# Mutating a minibinder against a homing endonuclease

The target is a homing endonuclease from unclassified Caudoviricetes, or possibly one domain of it: MVNYILYEHVNKINGKKYIGITNDKTIRWRNNGIAYNPYGKYESKFWYAIQKYGWDNFEHNILLDNLTFEEACEREKKRFQSMI

The starting binder has 68 residues: QDFSIEELLEKLAPSFSVDMVYNFEDDVYPVEFYDRKTGKIYPFKFKKENQKGFKDSLQELYEEEKLQ

The two are predicted to dock like this:
Amino acid sequence: MVNYILYEHVNKINGKKYIGITNDKTIRWRNNGIAYNPYGKYESKFWYAIQKYGWDNFEHNILLDNLTFEEACEREKKRFQSMI
Amino acid sequence: QDFSIEELLEKLAPSFSVDMVYNFEDDVYPVEFYDRKTGKIYPFKFKKENQKGFKDSLQELYEEEKLQ
């Protein structure tokens, strides 16, 4: 059974948040957030923030664990809606 | 052969890590599959109201992996 987490990265300097889900936190959070680099394919506010503020100046938190894919999608959507 | 999305995700999990971030503006989940061995990234989109495109993409990825 594949386990998904709902997670966040909170910018310690300005409080802004990135929310995501993954089945492999180790891979997703690797190498100071290199996975978030779009390599010029599009503009990424989060990748820009990582470069500007530094990966270690974010809090990296697991919000929910042991989710199915469908549960993770629903909980991520609700989390975004609650942040407005 | 007609696997469900859940079955395909289980079949792909040993080889790929998955990440998604909800896009509120379009009500869609951009999904990234990262091949742990090669580092190649496969971008897909998941939309709850119309899941066929995502399912087809997963099926193609699974078939491609089996040929390697």
């Amino acid at each position: 059974m594949v386990n998904y987490i709902l997670y966040e990265h909170v910018n310690k300097i300005n409080g802004k948040k990135y929310i995501g889900i993954t089945n492999d936190k180790t891979i997703r959070w690797r190498n100071n957030g290199i996975a978030y680099n779009p390599y010029g394919k599009y503009e990424s506010k989060f990748w820009y923030a990582i470069q500007k503020y530094g990966w270690d100046n974010f809090e990296h938190n697991i919000l929910l664990d042991n989710l199915t894919f469908e549960e993770a999608c629903e909980r991520e959507k609700k989390r975004f809606q609650s942040m407005i | 052969q007609d696997f469900s999305i859940e079955e395909l995700l289980e079949k792909l999990a040993p080889s790929f890590s998955v990440d998604m971030v909800y896009n509120f503006e379009d009500d869609v989940y951009p999904v990234e599959f990262y091949d742990r061995k090669t580092g190649k990234i496969y971008p897909f989109k998941f939309k709850k109201e119309n899941q066929k495109g995502f399912k087809d993409s997963l099926q193609e990825l699974y078939e491609e992996e089996k040929l390697q």

The site includes a target strand running from Y18 to T22, a neighbouring stretch carrying N23, D24 and R28, and a helical face presenting F69, C73, E76, K77 and F80. Every structure and binding outcome here is computed, and none is measured. Each round mutates the running best, initially the starting binder, and is compared with it.

## Round 1: Y29->F + Y34->R

Q: What's the predicted binding outcome of Y29->F + Y34->R?

A: An improvement, and the pair becomes the running best. In the binder's second strand, F29 still rests against target C73 but lacks the hydroxyl that bonded to its backbone. Binder position 34 trades packing against target I27 and R30 for a hydrogen bond to the target's A35 backbone, despite a like charge nearby at target R28. Neither mutation can be credited alone.

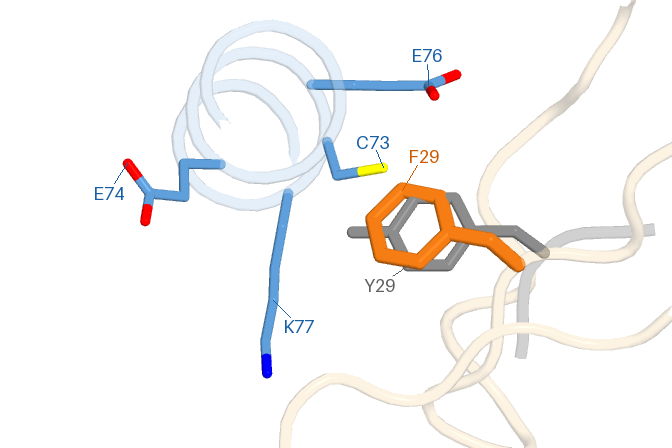
Y29->F beside target C73, E76 and K77, with the old side chain gray, the new one orange and target residues blue. Each close-up shows one of several predicted models, with close polar atoms joined by dashes; some don't hold up in repeat predictions, and the text doesn't count them.

## Round 2: F29->L

Q: What is the expected binding outcome of F29->L?

A: Probably much diminished binding, so F29 stays. Leucine still reaches target C73, but binder V21 loses target Y18 and binder Y22 loses target K77. Contacts gained elsewhere do not compensate. A flat aromatic ring may seat against this helix better than a branched chain does.

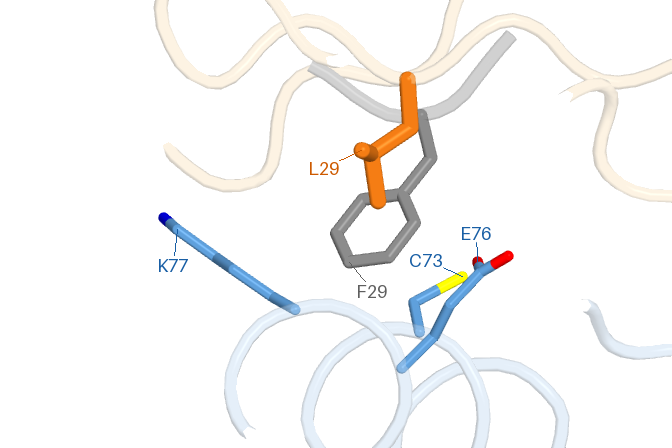
F29->L with target C73, E76 and K77.

## Round 3: F24->Y

Q: Does F24->Y leave predicted binding intact?

A: Yes, essentially untouched. This binder loop residue goes from grazing target F80 to lying against it, with no clear benefit. Either ring seems acceptable, and the running best keeps F24.

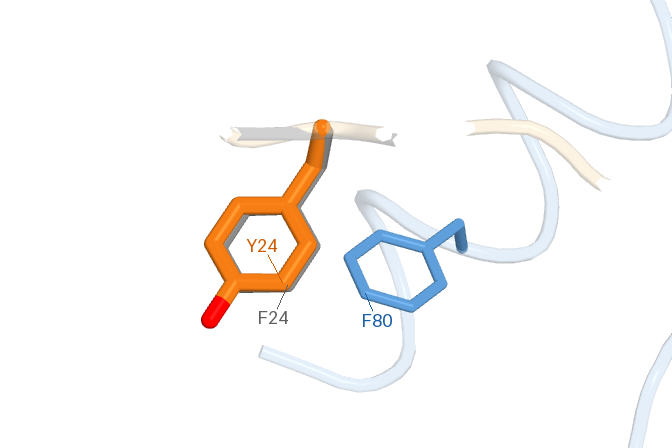
F24->Y next to target F80.

## Round 4: F29->I + R36->K

Q: Consider F29->I + R36->K. Does it raise, lower, or preserve predicted binding?

A: Lowers it sharply, and both are dropped. Binder I29 makes no lasting target contact, while K36, in a binder loop, loses arginine's salt bridge to target D24. The binder shifts, and its Y22 and D27 let go of target K77. Either mutation could be responsible, though the result fits a preference for a ring at 29.

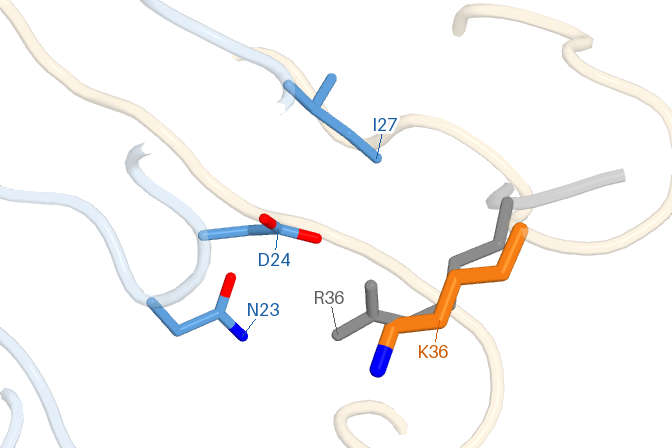
R36->K near target N23, D24 and I27.

## Round 5: V18->Q

Q: What's the computed verdict on V18->Q?

A: Unfavourable, with far weaker binding, so V18 remains. In the binder's first strand, valine nestles against target Y4 and N23 while its backbone bonds to target T22 and N23. With glutamine the binder docks differently, and this backbone bonds to target E76 instead. A compact, greasy, strand-favouring side chain probably helps hold the original pairing.

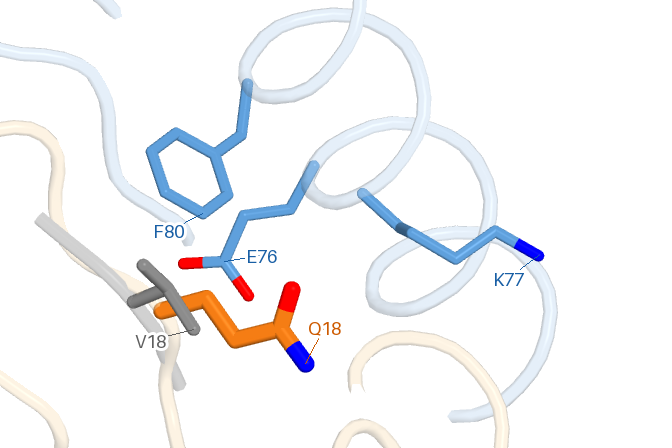
V18->Q with target E76, K77 and F80, the old binder laid onto the new pose.

## Round 6: M20->A

Q: What's the modelled binding outcome of M20->A?

A: An improvement, which is carried forward. Alanine keeps this binder strand's backbone bond and packing with target I21, but gives up methionine's reach to target F69 and C73. Binder V31 now meets target F69, and binder E10 engages target M1, although binder R34 loses its bond to target A35. Removing bulk may let the surfaces settle together.

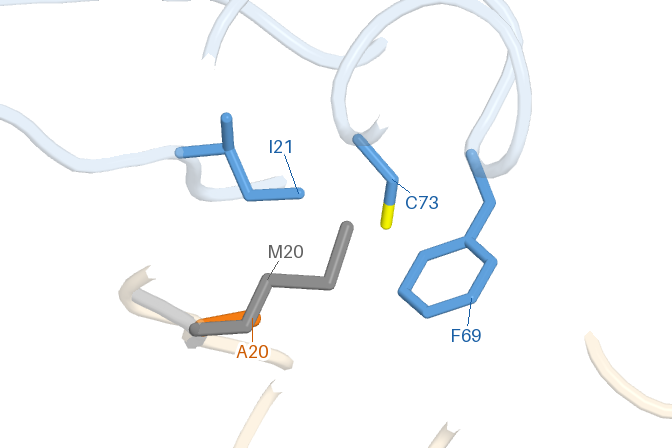
M20->A among target I21, F69 and C73.

## Round 7: F46->L

Q: What is the expected binding outcome of F46->L?

A: Probably diminished binding, so F46 is retained. From the binder's third strand, phenylalanine spans target F69 and C73, whereas leucine reaches only F69. The newly gained contacts of binder V31 and E10 also disappear. The larger ring seems to cover this hydrophobic patch better.

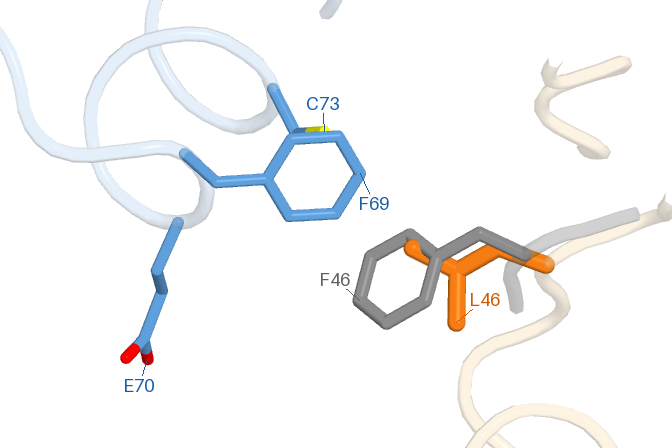
F46->L facing target F69, E70 and C73.

## Round 8: K47->R

Q: Does K47->R leave predicted binding intact?

A: Yes, it is about the same, and K47 stays. Neither side chain keeps in touch with the target from this binder loop, and the positive charge is conserved, which probably explains the indifference.

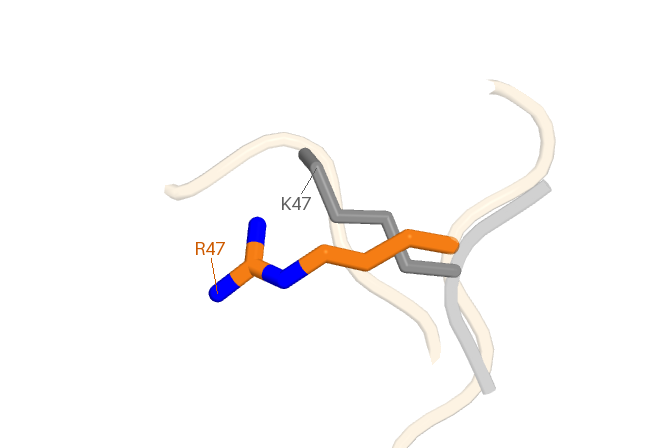
K47->R, with no target residue close enough to draw.

## Round 9: F16->L + S17->R

Q: Consider F16->L + S17->R. Does it raise, lower, or preserve modelled binding?

A: Lowers it greatly, and the pair is discarded. Both sit in the binder's first strand, where F16 only brushes target N23, and S17 brushes target N23, D24 and I27. The variant cannot be placed reliably on the target, so its contacts offer no way to divide the blame.

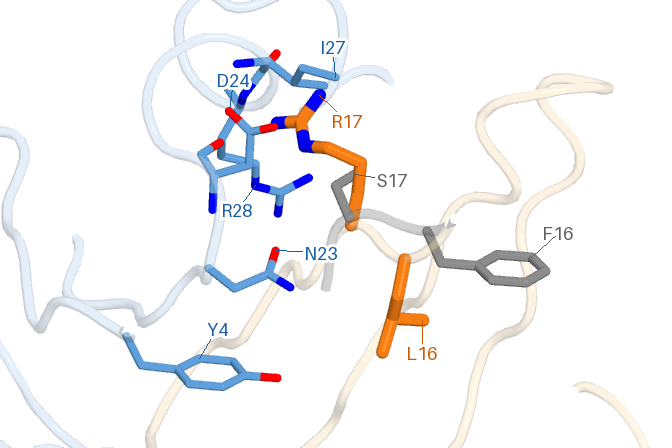
S17->R and F16->L laid onto the earlier pose, near target Y4, N23, D24, I27 and R28.

## Round 10: A20->Y + E32->I

Q: What's the predicted verdict on A20->Y + E32->I?

A: Unfavourable, with much weaker binding, and neither is kept. No dependable docking emerges. Tyrosine may crowd the space beside target I21, while isoleucine in the binder's second strand cannot make E32's salt bridge to target R28. Both explanations are plausible, and neither is tested alone.

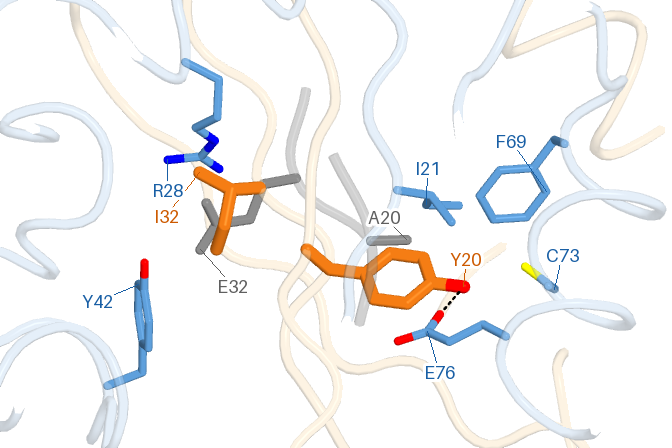
A20->Y and E32->I with target I21, R28, Y42, F69 and C73.

## Round 11: F16->L

Q: What's the computed binding outcome of F16->L by itself?

A: A large reduction, so F16 stays. Both side chains merely skim target N23, so the contacts do not explain it. The ring may support the binder's own fold. This mutation could account for round 9, leaving the effect of S17->R unknown.

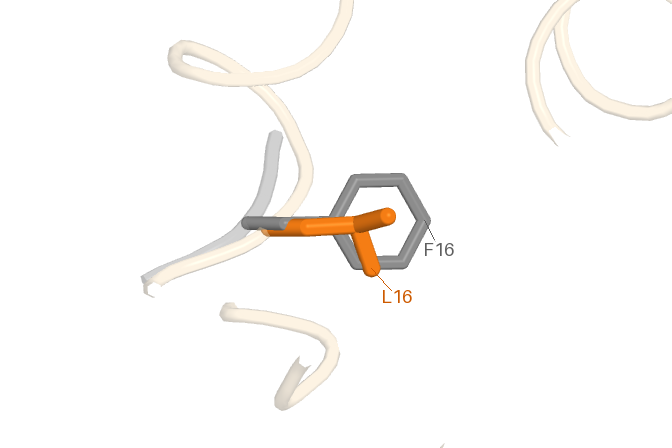
F16->L, with no target residue near enough to be shown.

## Round 12: V21->A

Q: What is the expected binding outcome of V21->A?

A: Probably improved binding, giving a new running best. Valine in the binder's first strand leans on target Y18, whereas alanine only grazes target Y18, I19 and E76. Binder F29 now reaches target I21, which binder A20 stops packing against. Again, a smaller side chain may allow a better overall fit.

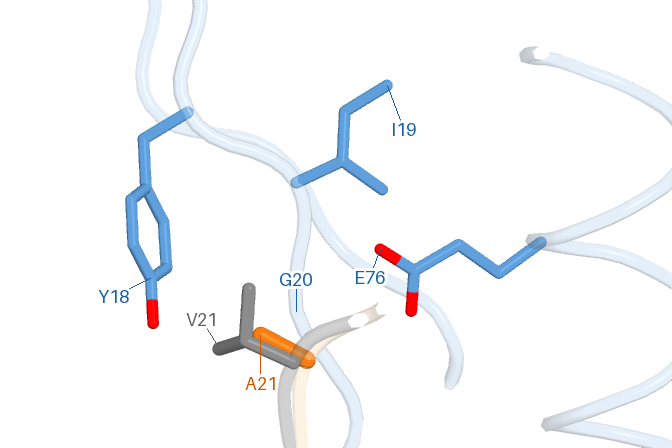
V21->A beside target Y18, I19, G20 and E76.

## Round 13: Y22->Q

Q: Does Y22->Q leave predicted binding intact?

A: No, it impairs binding severely, and Y22 is kept. This binder loop tyrosine lies across target E76, K77 and F80, with a backbone hydrogen bond to E76. With glutamine, the binder's placement becomes uncertain. A flexible polar chain probably cannot replace the ring's broad packing surface.

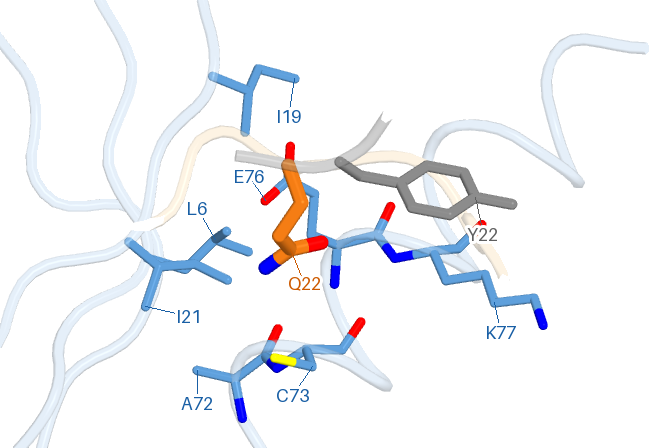
Y22->Q laid onto the earlier pose, with target I19, I21, C73, E76 and K77.

## Round 14: A13->L + R34->H

Q: Consider A13->L + R34->H. Does it raise, lower, or preserve computed binding?

A: Lowers it substantially, so neither is adopted. In the binder's first helix, position 13 moves from target V2 to M1. Binder H34 replaces a like-charge encounter with a hydrogen bond to target R28, which looks helpful. However, binder E10 loses target V2 and binder F29 loses target I21. Leucine's bulk may displace the helix, but the two effects are not separated.

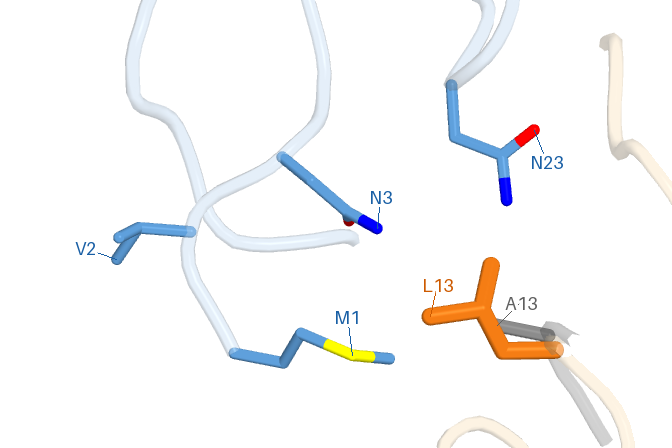
A13->L near target M1, V2, N3 and N23.

## Round 15: D19->H

Q: What's the modelled verdict on D19->H?

A: Neutral, with binding about unchanged, and D19 stays. In the binder's first strand, histidine preserves the hydrogen bond to target T22 and the packing against target R28, but loses the salt bridge to R28. That bridge appears dispensable when the other contacts survive.

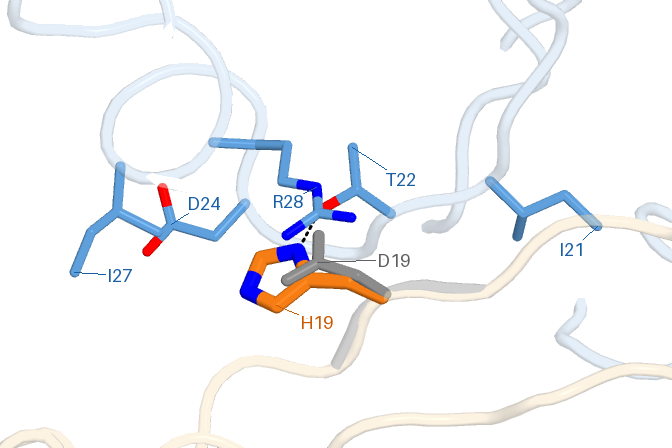
D19->H with target T22, D24, I27 and R28.

## Round 16: R36->Q

Q: What's the predicted binding outcome of R36->Q?

A: A large reduction, so R36 remains. Neutral glutamine loses the salt bridge and hardly reaches target D24. Lysine also misses that bridge in round 4, suggesting that arginine's length and forked tip matter along with its charge.

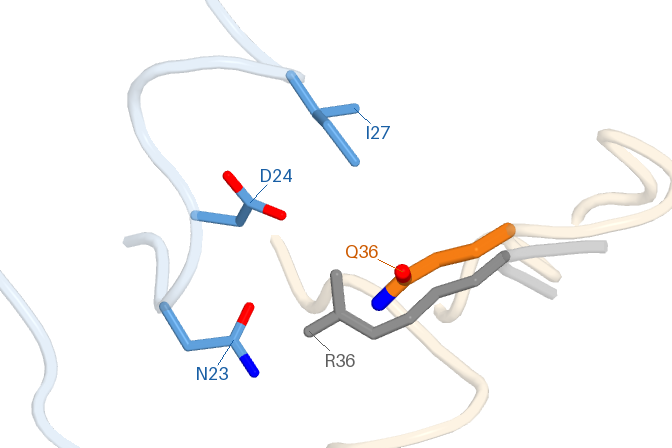
R36->Q beside target N23, D24 and I27.

## What this target wants

The overall best comes from round 12 and carries M20->A + V21->A + Y29->F + Y34->R: QDFSIEELLEKLAPSFSVDAAYNFEDDVFPVEFRDRKTGKIYPFKFKKENQKGFKDSLQELYEEEKLQ

Its interface is confidently modelled, and its predicted binding is far better than the starting binder's.

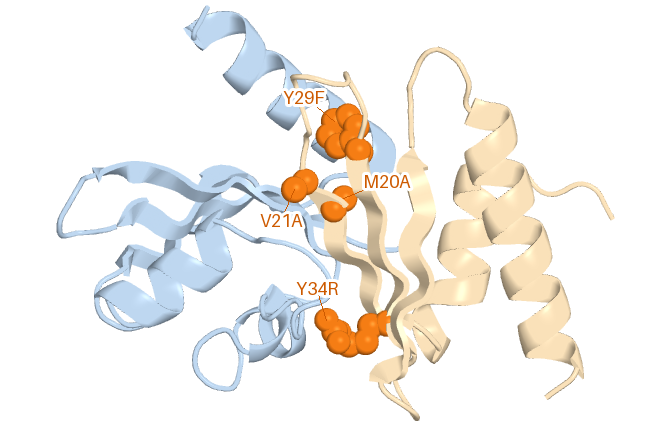
The final complex, with the target pale blue, the binder pale orange and the changed side chains as orange spheres.

The predictions favour a binder strand paired through its backbone with target I21 to N23, with valine at binder position 18 and small alanines at 20 and 21. Around that strand, they favour aromatic rings against the target helix: binder Y22 over target E76, K77 and F80, binder F29 against target I21, C73 and E76, and binder F46 over target F69 and C73.

Among the charged contacts, binder R36 paired with target D24 has the clearest support. Binder D27 and E32 also bridge to target K77 and R28 respectively, though neither is tested alone. Binder positions 19, 24 and 47 tolerate the replacements tried.

The predictions argue against exchanging the rings at binder positions 22, 29 and 46 for smaller side chains, putting glutamine at 18, or shortening R36. Added bulk at 13 or 20 is suspect, but only from paired mutations. They also favour keeping binder F16, even though it has almost no contact with the target.